Engineer: The target is a ParE-like toxin domain-containing protein: MKLVAIDRNLKAQKNAQDRIIKKGKELLKAFLRKEVYPKKLRDGYGYKMDINLDWRLFSEDLKVWLIVEHHAYNKLCGVKGTHK

The starting antibody Fv, numbered sequentially along each chain, is: VH: QVQLVQSGAEVKKPGASVKVSCKASGYTFTKYFLSWVRQAPGQGIEWMGWILPKIDKANYAQKVQGRVTMTTDRSTSTAYMDLRSLRSDDTAVYYCARYGRPGNYHSSPIDIMYVWGQGTTVTVSS VL: DVVMTQSPLSLPVTLGQPASISCRSSQSLKILDDDSLLNWFQQRPGQSPRRLIYKVSNRDSGVPDRFSGSGSGTDFTLKISRVEAEDVGFYYCMQDNVLSETFGGGTKVEIK

Modelled complex:
């Protein structure tokens, strides 16, 4: 999976459209302002926030965030069939 | 109205532990971060960490990492800060504070670090 | 590890005169192109801290308009246009992000 730096603590999959990156930035800003909560993933794999049905913000540590497709996220965690 | 009411003063010996409580009212407890800070006598304010009650996630300041545990009881809307292996330089007033906004990108007075608890004095004397 | 440095540490001022407090961060506080989550707090003697300014320049409810904040990146300023007796106390800047909250060392404002 190829990632492109968007900002200091934000990367995105190379195929992420500008529309998705914009939505991801706004959602991450809301989290950093403590306005939204992430969902905690099972087995300590990390945290997520839904950008839409197909795209996620994912983080292992709440510090570095990735804009990834829903199915690519499953591959990162090594978890089969991650539930929303 | 939003309130944070803390437990009473504690006197402890070095090596002991202290658990300070912070009971919240007037807002949806699980929708806000809750922060703990302290202020040693004659000193500035030092952040100790925060807790996110909804996902039971805490994040601690590096200086106290390993000695502090922050928890919540959502049924009573109460946060707890447990500081272990106390030293004399842990003598301080400990505050809980609420801030953040539930699902809102715009600032408002009620959504910001508007409410502090009254403080809990912890004295560690050898 | 963001370090917040305030100056001056002590600020004696004449009633009715302006006061200015500087806060500098060891790293840029800009987040995702634009916002800086920099706050200012007032602590009157014997009281819990009170938030004055959030997001660099926004006054909290009930804060007099003689208080103003400005700055960006690493350099931030709190100004009191006309100091009143009730303004005596300590003032703290604070960077606030989900990873950490870092306070400056404080500035004591006192009347000459």
């Amino acid at each position: 999976m190829k990632l492109v730096a968007i900002d200091r603590n934000l990367k995105a999959q190379k195929n992420a459209q500008d529309r998705i990156i914009k939505k991801g930035k706004e959602l991450l800003k809301a989290f950093l302002r403590k306005e939204v909560y992430p969902k905690k993933l099972r087995d300590g794999y990390g945290y997520k926030m839904d950008i839409n049905l197909d795209w996620r913000l994912f983080s292992e540590d709440l510090k570095v965030w990735l804009i990834v497709e829903h199915h690519a996220y499953n591959k990162l965690c090594g978890v089969k069939g991650t539930h929303k | 109205q939003v309130q944070l009411v803390q437990s009473g003063a504690e006197v402890k010996k070095p090596g002991a532990s202290v658990k300070v409580s912070c009971k919240a009212s007037g807002y949806t407890f699980t929708k806000y971060f809750l922060s703990w800070v302290r202020q040693a006598p004659g000193q500035g304010i030092e952040w100790m960490g925060w807790i996110l009650p909804k996902i039971d996630k805490a994040n601690y300041a590096q200086k106290v990492q390993g000695r502090v545990t922050m928890t919540t009881d959502r049924s009573t809307s109460t946060a707890y800060m447990d500081l272990r292996s106390l030293r004399s330089d842990d003598t301080a007033v400990y505050y809980c504070a609420r801030y953040g906004r539930p699902g809102n990108y715009h600032s408002s007075p009620i959504d910001i670090m508007y409410v502090w608890g009254q403080g809990t004095t912890v004295t560690v004397s050898s | 590890d963001v370090v917040m440095t305030q100056s001056p540490l002590s600020l004696p001022v004449t009633l009715g005169q302006p006061a200015s407090i500087s806060c500098r961060s060891s790293q840029s506080l800009k987040i995702l192109d634009d916002d800086s989550l920099l706050n200012w707090f007032q602590q009157r003697p014997g009281q819990s801290p009170r938030r004055l300014i959030y997001k660099v320049s926004n006054r909290d409810s009930g804060v007099p308009d003689r208080f103003s904040g400005s700055g960006s990146g690493t350099d931030f300023t709190l100004k009191i246009s006309r100091v009143e007796a009730e303004d005596v106390g300590f003032y703290y800047c604070m960077q606030d992000n989900v990873l950490s909250e870092t306070f400056g060392g404080g500035t004591k404002v006192e009347i000459k």

Analyst: All the structures and binding effects we discuss are computed predictions, not measurements.

Engineer: VL I31, in CDR-L1, rests against target L32. Does I31->Y leave predicted affinity intact?

Analyst: No, predicted affinity actually increases, and this variant becomes the reference. The tyrosine keeps target L32, reaches D7 and R8, and hydrogen-bonds to the R8 backbone. Its ring probably preserves the hydrophobic contact while carrying a hydroxyl to a partner that isoleucine cannot use.

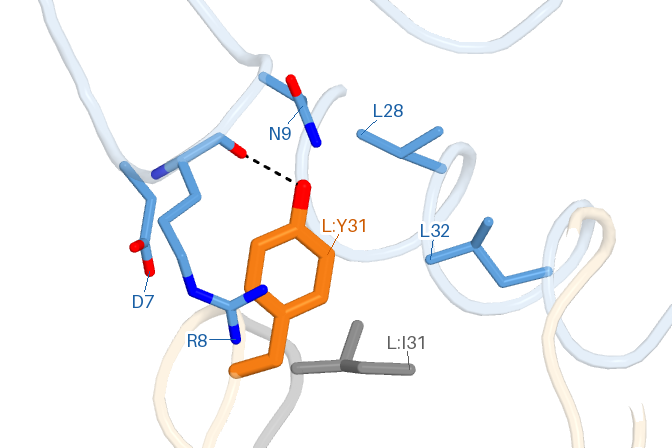
VL I31->Y, with the old side chain gray, the new one orange, and target D7, R8, N9, L28 and L32 blue. Throughout, dashed lines are the polar contacts of just the one model drawn; the text goes by what most predictions agree on, which may be fewer bonds.

Engineer: VH Y105, in CDR-H3, has no stable target contact. Tell me whether Y105->G gains or loses predicted affinity.

Analyst: It loses predicted affinity, so tyrosine stays. Glycine makes no contact either, while VH W50 and VL N97 lose their hold on target K34. The loop may become more flexible, but direct contacts don't explain the drop.

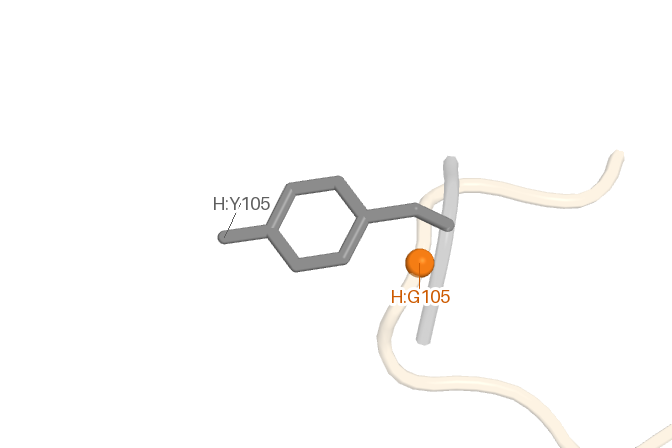
VH Y105->G, with the old binder laid onto the new pose and no target residue close enough to draw.

Engineer: VH T30, in CDR-H1, grazes target Y37. Is T30->A expected to lose or gain affinity relative to the reference?

Analyst: Neither, so threonine stays. Alanine has no lasting contact, and neighboring contacts around target Y37 and P38 reshuffle. The original touch seems to contribute little.

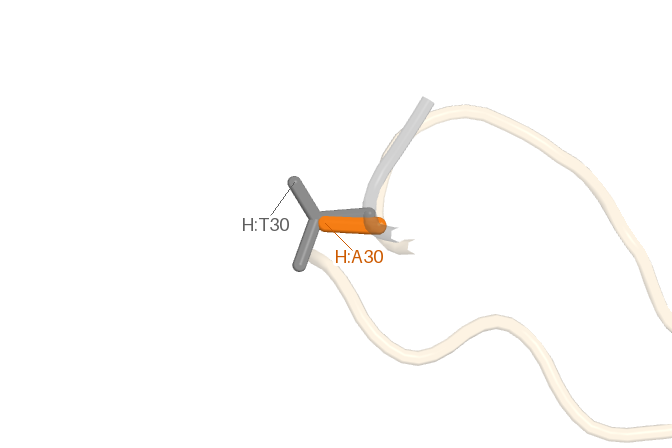
VH T30->A, with no target residue near enough to show.

Engineer: VH L52, in CDR-H2, lies against target Y37 and P38. Does L52->Y preserve modelled affinity?

Analyst: No, modelled affinity drops, and leucine is kept. Tyrosine touches target Y37 but loses P38, and the backbone hydrogen bond from VH K54 to target Y37 disappears. The larger ring probably fits this surface less well.

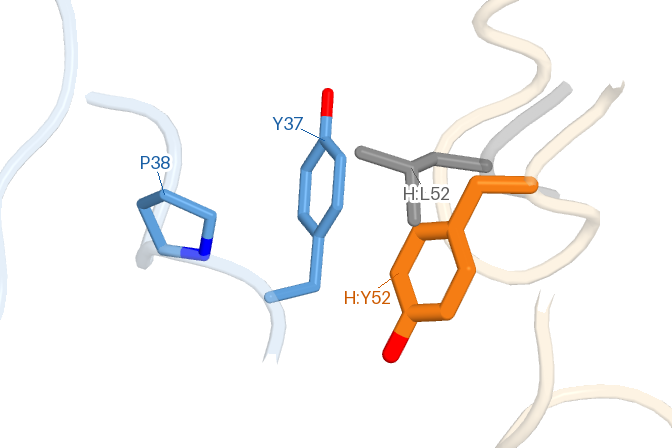
VH L52->Y beside target Y37 and P38.

Engineer: VL K55, in CDR-L2, touches target R33, another positive residue. Tell me whether K55->Y gains or loses computed affinity.

Analyst: Neither; computed affinity is about the same, and lysine remains. Tyrosine contacts target R33 without the repulsion and hydrogen-bonds to E35. However, VL D34 trades its salt bridge with target K29 for one with R33, and VL L37 loses target L32. The gains and losses may cancel.

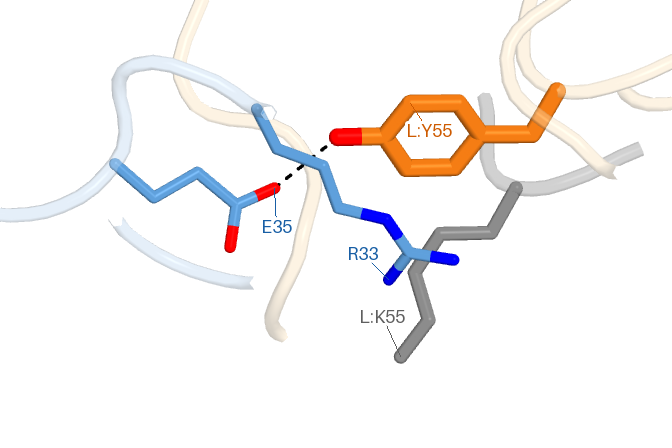
VL K55->Y beside target R33 and E35.

Engineer: VH K31, in CDR-H1, only brushes target Y37. How does the predicted affinity of K31->V compare with the reference?

Analyst: No real gain or loss is predicted, so the reference stands. Valine brushes the same ring, suggesting that neither charge nor length matters much here.

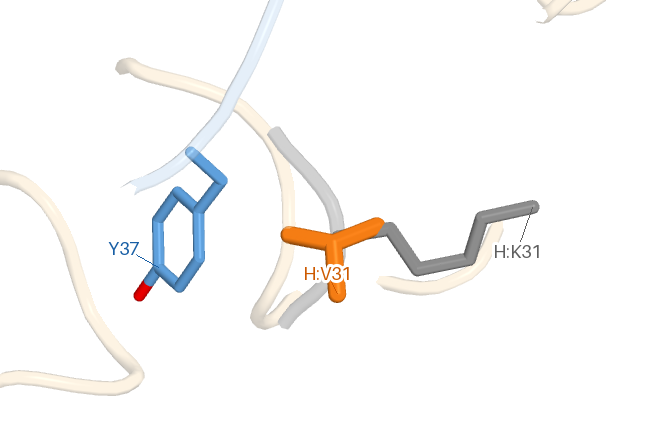
VH K31->V beside target Y37.

Engineer: VL L37, in CDR-L1, sits against L32 and R33 on a target helix. Does L37->F leave expected affinity unchanged?

Analyst: No, expected affinity rises, making this the reference. Phenylalanine keeps both contacts and adds target K29, probably because its broad ring covers more of the helix, including the nonpolar stems of the basic side chains. Nearby, VL N97 switches its hydrogen bonding from target K34 to R8, and VL D96 loses its salt bridge to target K34.

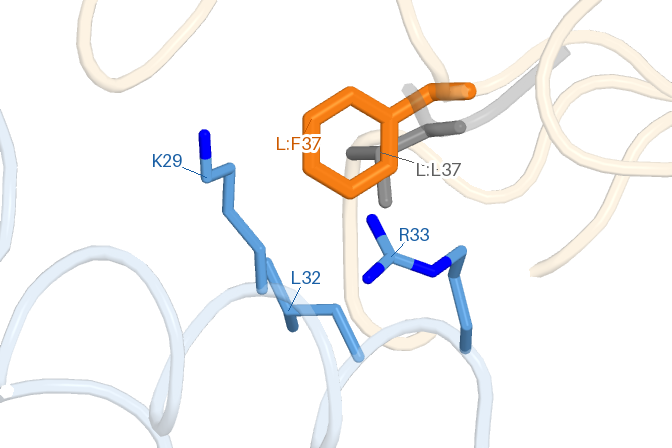
VL L37->F beside target K29, L32 and R33.

Engineer: VL D33, in CDR-L1, forms a salt bridge with target K25. Tell me whether D33->S gains or loses predicted affinity.

Analyst: Neither; the prediction is about level, and aspartate stays. Serine gives up the bridge, while VL Y31 picks up target L28. That may compensate, or the bridge may be worth little.

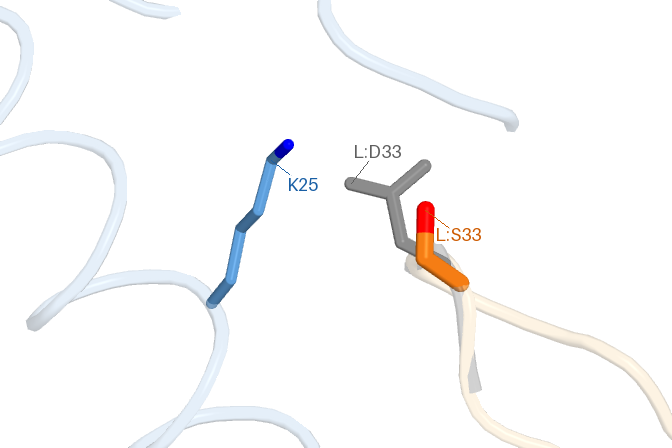
VL D33->S beside target K25.

Engineer: VL S36, in the same loop, hydrogen-bonds to target R33. Does S36->G lose or gain modelled affinity against the reference?

Analyst: It gains modelled affinity and is carried forward. Glycine makes a backbone hydrogen bond with target R33, and VL Y31 gains target L28. Glycine permits backbone angles that other residues resist, which may let the loop settle against the helix.

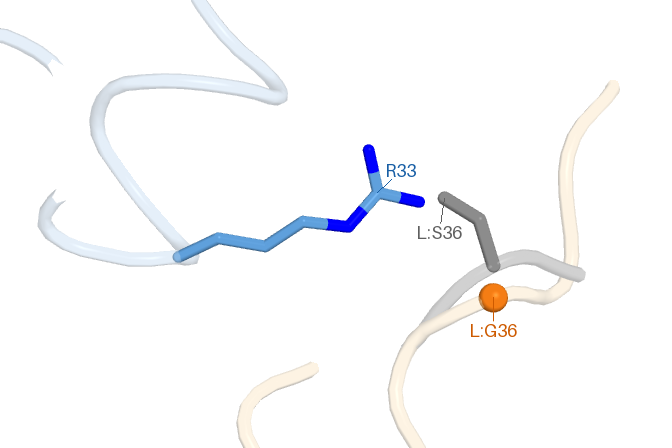
VL S36->G beside target R33.

Engineer: VL F37 covers target K29, L32 and R33. Does F37->L leave predicted affinity intact in this setting?

Analyst: No, predicted affinity drops sharply, so phenylalanine stays. Leucine holds only target R33, and other CDR-L1 contacts with target L10, L28 and R33 fall away. The returning salt bridge from VL D96 to target K34 does not make up for it. The ring seems to support the whole loop's placement.

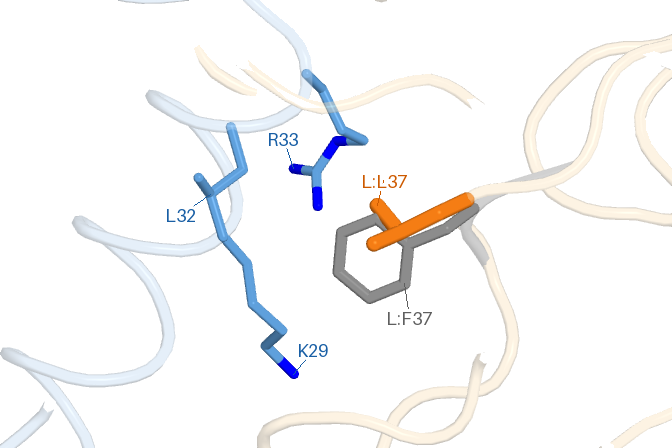
VL F37->L beside target K29, L32 and R33.

Engineer: VL L99, in CDR-L3, nestles against target F31, L32 and K63. Tell me whether L99->D gains or loses computed affinity.

Analyst: It loses computed affinity, and leucine is retained. Aspartate makes no persistent contact, even with positive target K63. This largely hydrophobic patch probably offers too little to repay stripping water from a carboxylate.

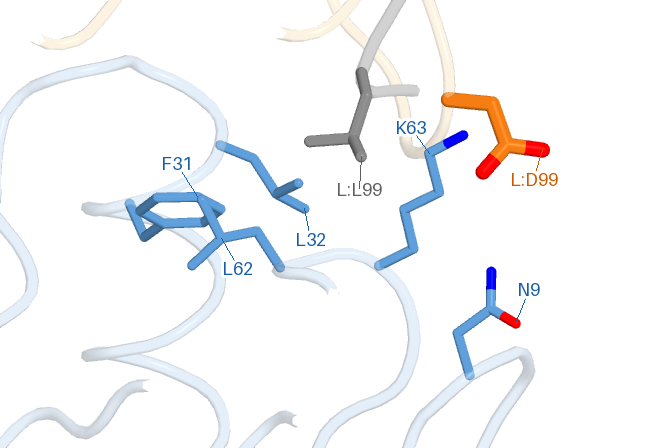
VL L99->D beside target N9, F31, L32, L62 and K63.

Engineer: VH Y105 still has no stable target contact. Relative to the current reference, does Y105->G lose or gain predicted affinity?

Analyst: Neither this time, and tyrosine stays. Glycine makes no contact, and the other contacts hold. Its earlier cost apparently depends on the surrounding design.

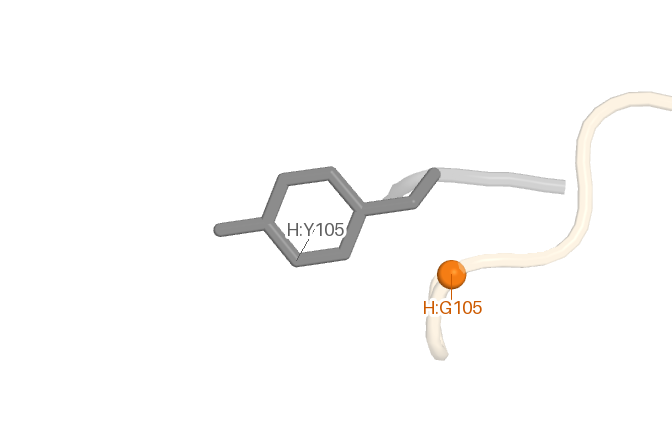
VH Y105->G, with no target residue within drawing range.

Engineer: VH G103, also in CDR-H3, has no regular partner on the target. Does G103->R leave modelled affinity intact?

Analyst: Yes, modelled affinity is essentially intact, and the reference stands. Arginine finds no partner either, so its charge probably stays in solvent.

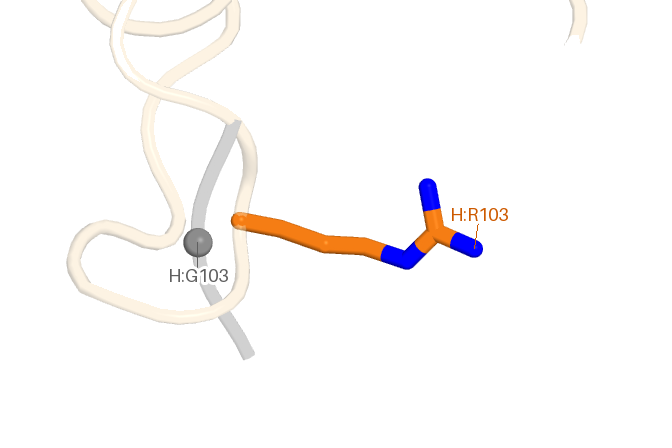
VH G103->R, with no target residue close enough to appear.

Engineer: VH T30 lightly touches target Y37. Tell me whether T30->N gains or loses expected affinity.

Analyst: Neither; expected affinity hardly moves, so threonine remains. Asparagine touches target Y37 just as lightly. Together with alanine, this suggests a tolerant position at the interface's edge.

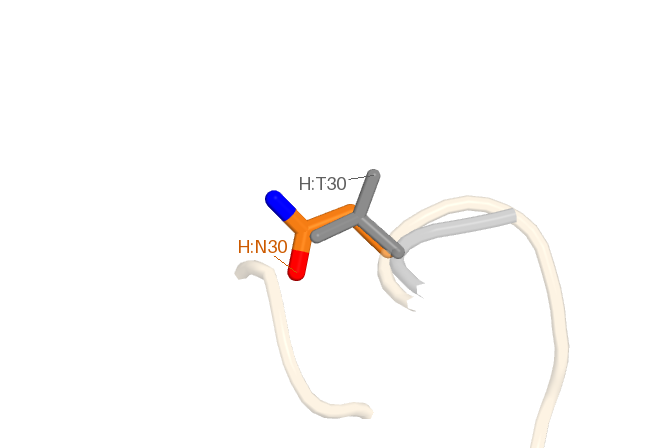
VH T30->N, with no target residue drawn.

Engineer: VL E101, in CDR-L3, forms a salt bridge with target K34. Does E101->K lose or gain predicted affinity relative to the reference?

Analyst: It loses a great deal of predicted affinity, and glutamate is kept. Lysine puts a positive charge beside target K34, and VH R101 loses its contacts with target E35. Turning attraction into repulsion likely unsettles the grip on this target loop.

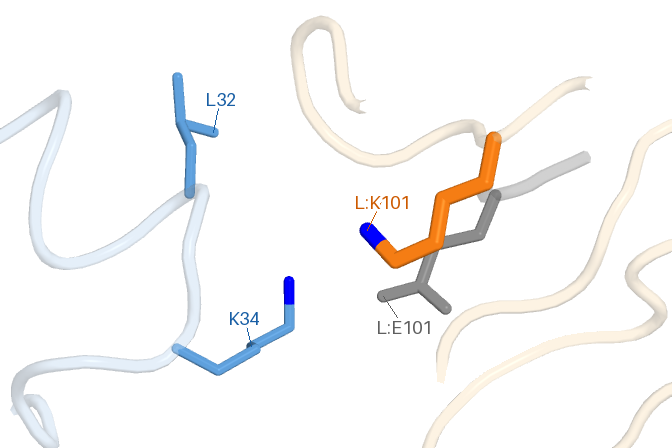
VL E101->K beside target L32 and K34.

Engineer: VL K30, in CDR-L1, makes no sustained target contact. Does K30->W preserve computed affinity?

Analyst: Yes, computed affinity is about the same, and lysine stays. Tryptophan also fails to engage the target, although a few contacts shift elsewhere. A large ring seems to add nothing without a surface to meet.

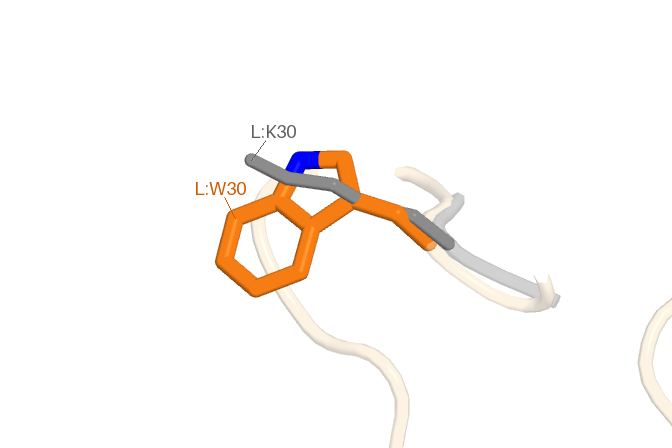
VL K30->W, with no target residue near enough to draw.

Engineer: VL G36 has a backbone hydrogen bond with target R33. Tell me whether G36->W gains or loses predicted affinity.

Analyst: It loses predicted affinity, so glycine stays. Tryptophan makes no stable contact, and the loop also loses its contacts with target L10 and the salt bridge from VL D34 to target R33. Since glycine outperforms both serine and tryptophan, this position probably needs minimal bulk or backbone freedom.

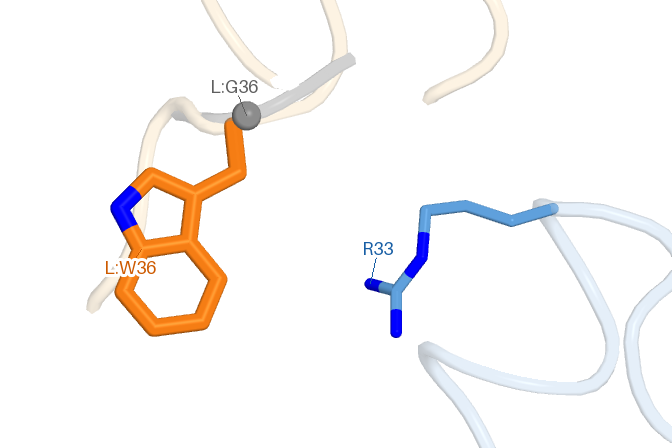
VL G36->W beside target R33.

Engineer: Which design comes out best overall?

Analyst: VL I31->Y/S36->G/L37->F, which has a confidently modelled interface and is predicted to bind far better than the start: VH: QVQLVQSGAEVKKPGASVKVSCKASGYTFTKYFLSWVRQAPGQGIEWMGWILPKIDKANYAQKVQGRVTMTTDRSTSTAYMDLRSLRSDDTAVYYCARYGRPGNYHSSPIDIMYVWGQGTTVTVSS VL: DVVMTQSPLSLPVTLGQPASISCRSSQSLKYLDDDGFLNWFQQRPGQSPRRLIYKVSNRDSGVPDRFSGSGSGTDFTLKISRVEAEDVGFYYCMQDNVLSETFGGGTKVEIK

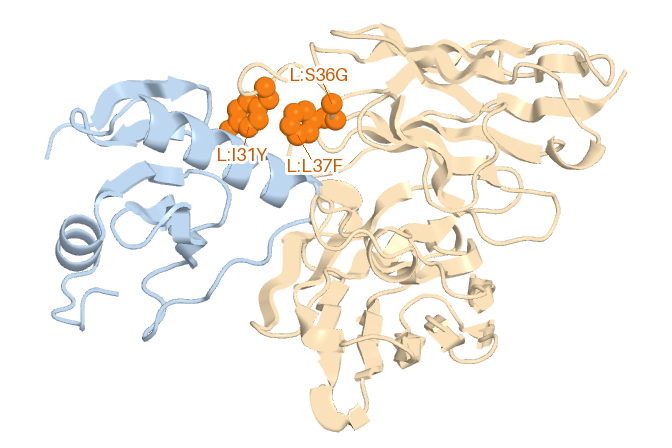
The final complex, with the target pale blue, the binder pale orange, and side chains that differ from the start as orange spheres.

Engineer: What does this target want from a binder?

Analyst: The predictions favor a CDR-L1 fitted closely to the target helix from K25 to R33. That means tyrosine at VL 31 to reach the target R8 backbone, glycine at VL 36, and phenylalanine at VL 37 to cover target K29, L32 and R33. They also favor hydrophobic leucine at VL 99 against target F31 and L32, a negative charge at VL 101 facing target K34, and leucine over tyrosine at VH 52 against target Y37 and P38.

They argue most strongly against a positive charge at VL 101 or a return to leucine at VL 37, and also against aspartate at VL 99 and bulk at VL 36. Glycine at VH 105 is neutral at best. The substitutions tried at VH 30, 31 and 103 and at VL 30, 33 and 55 make little predicted difference.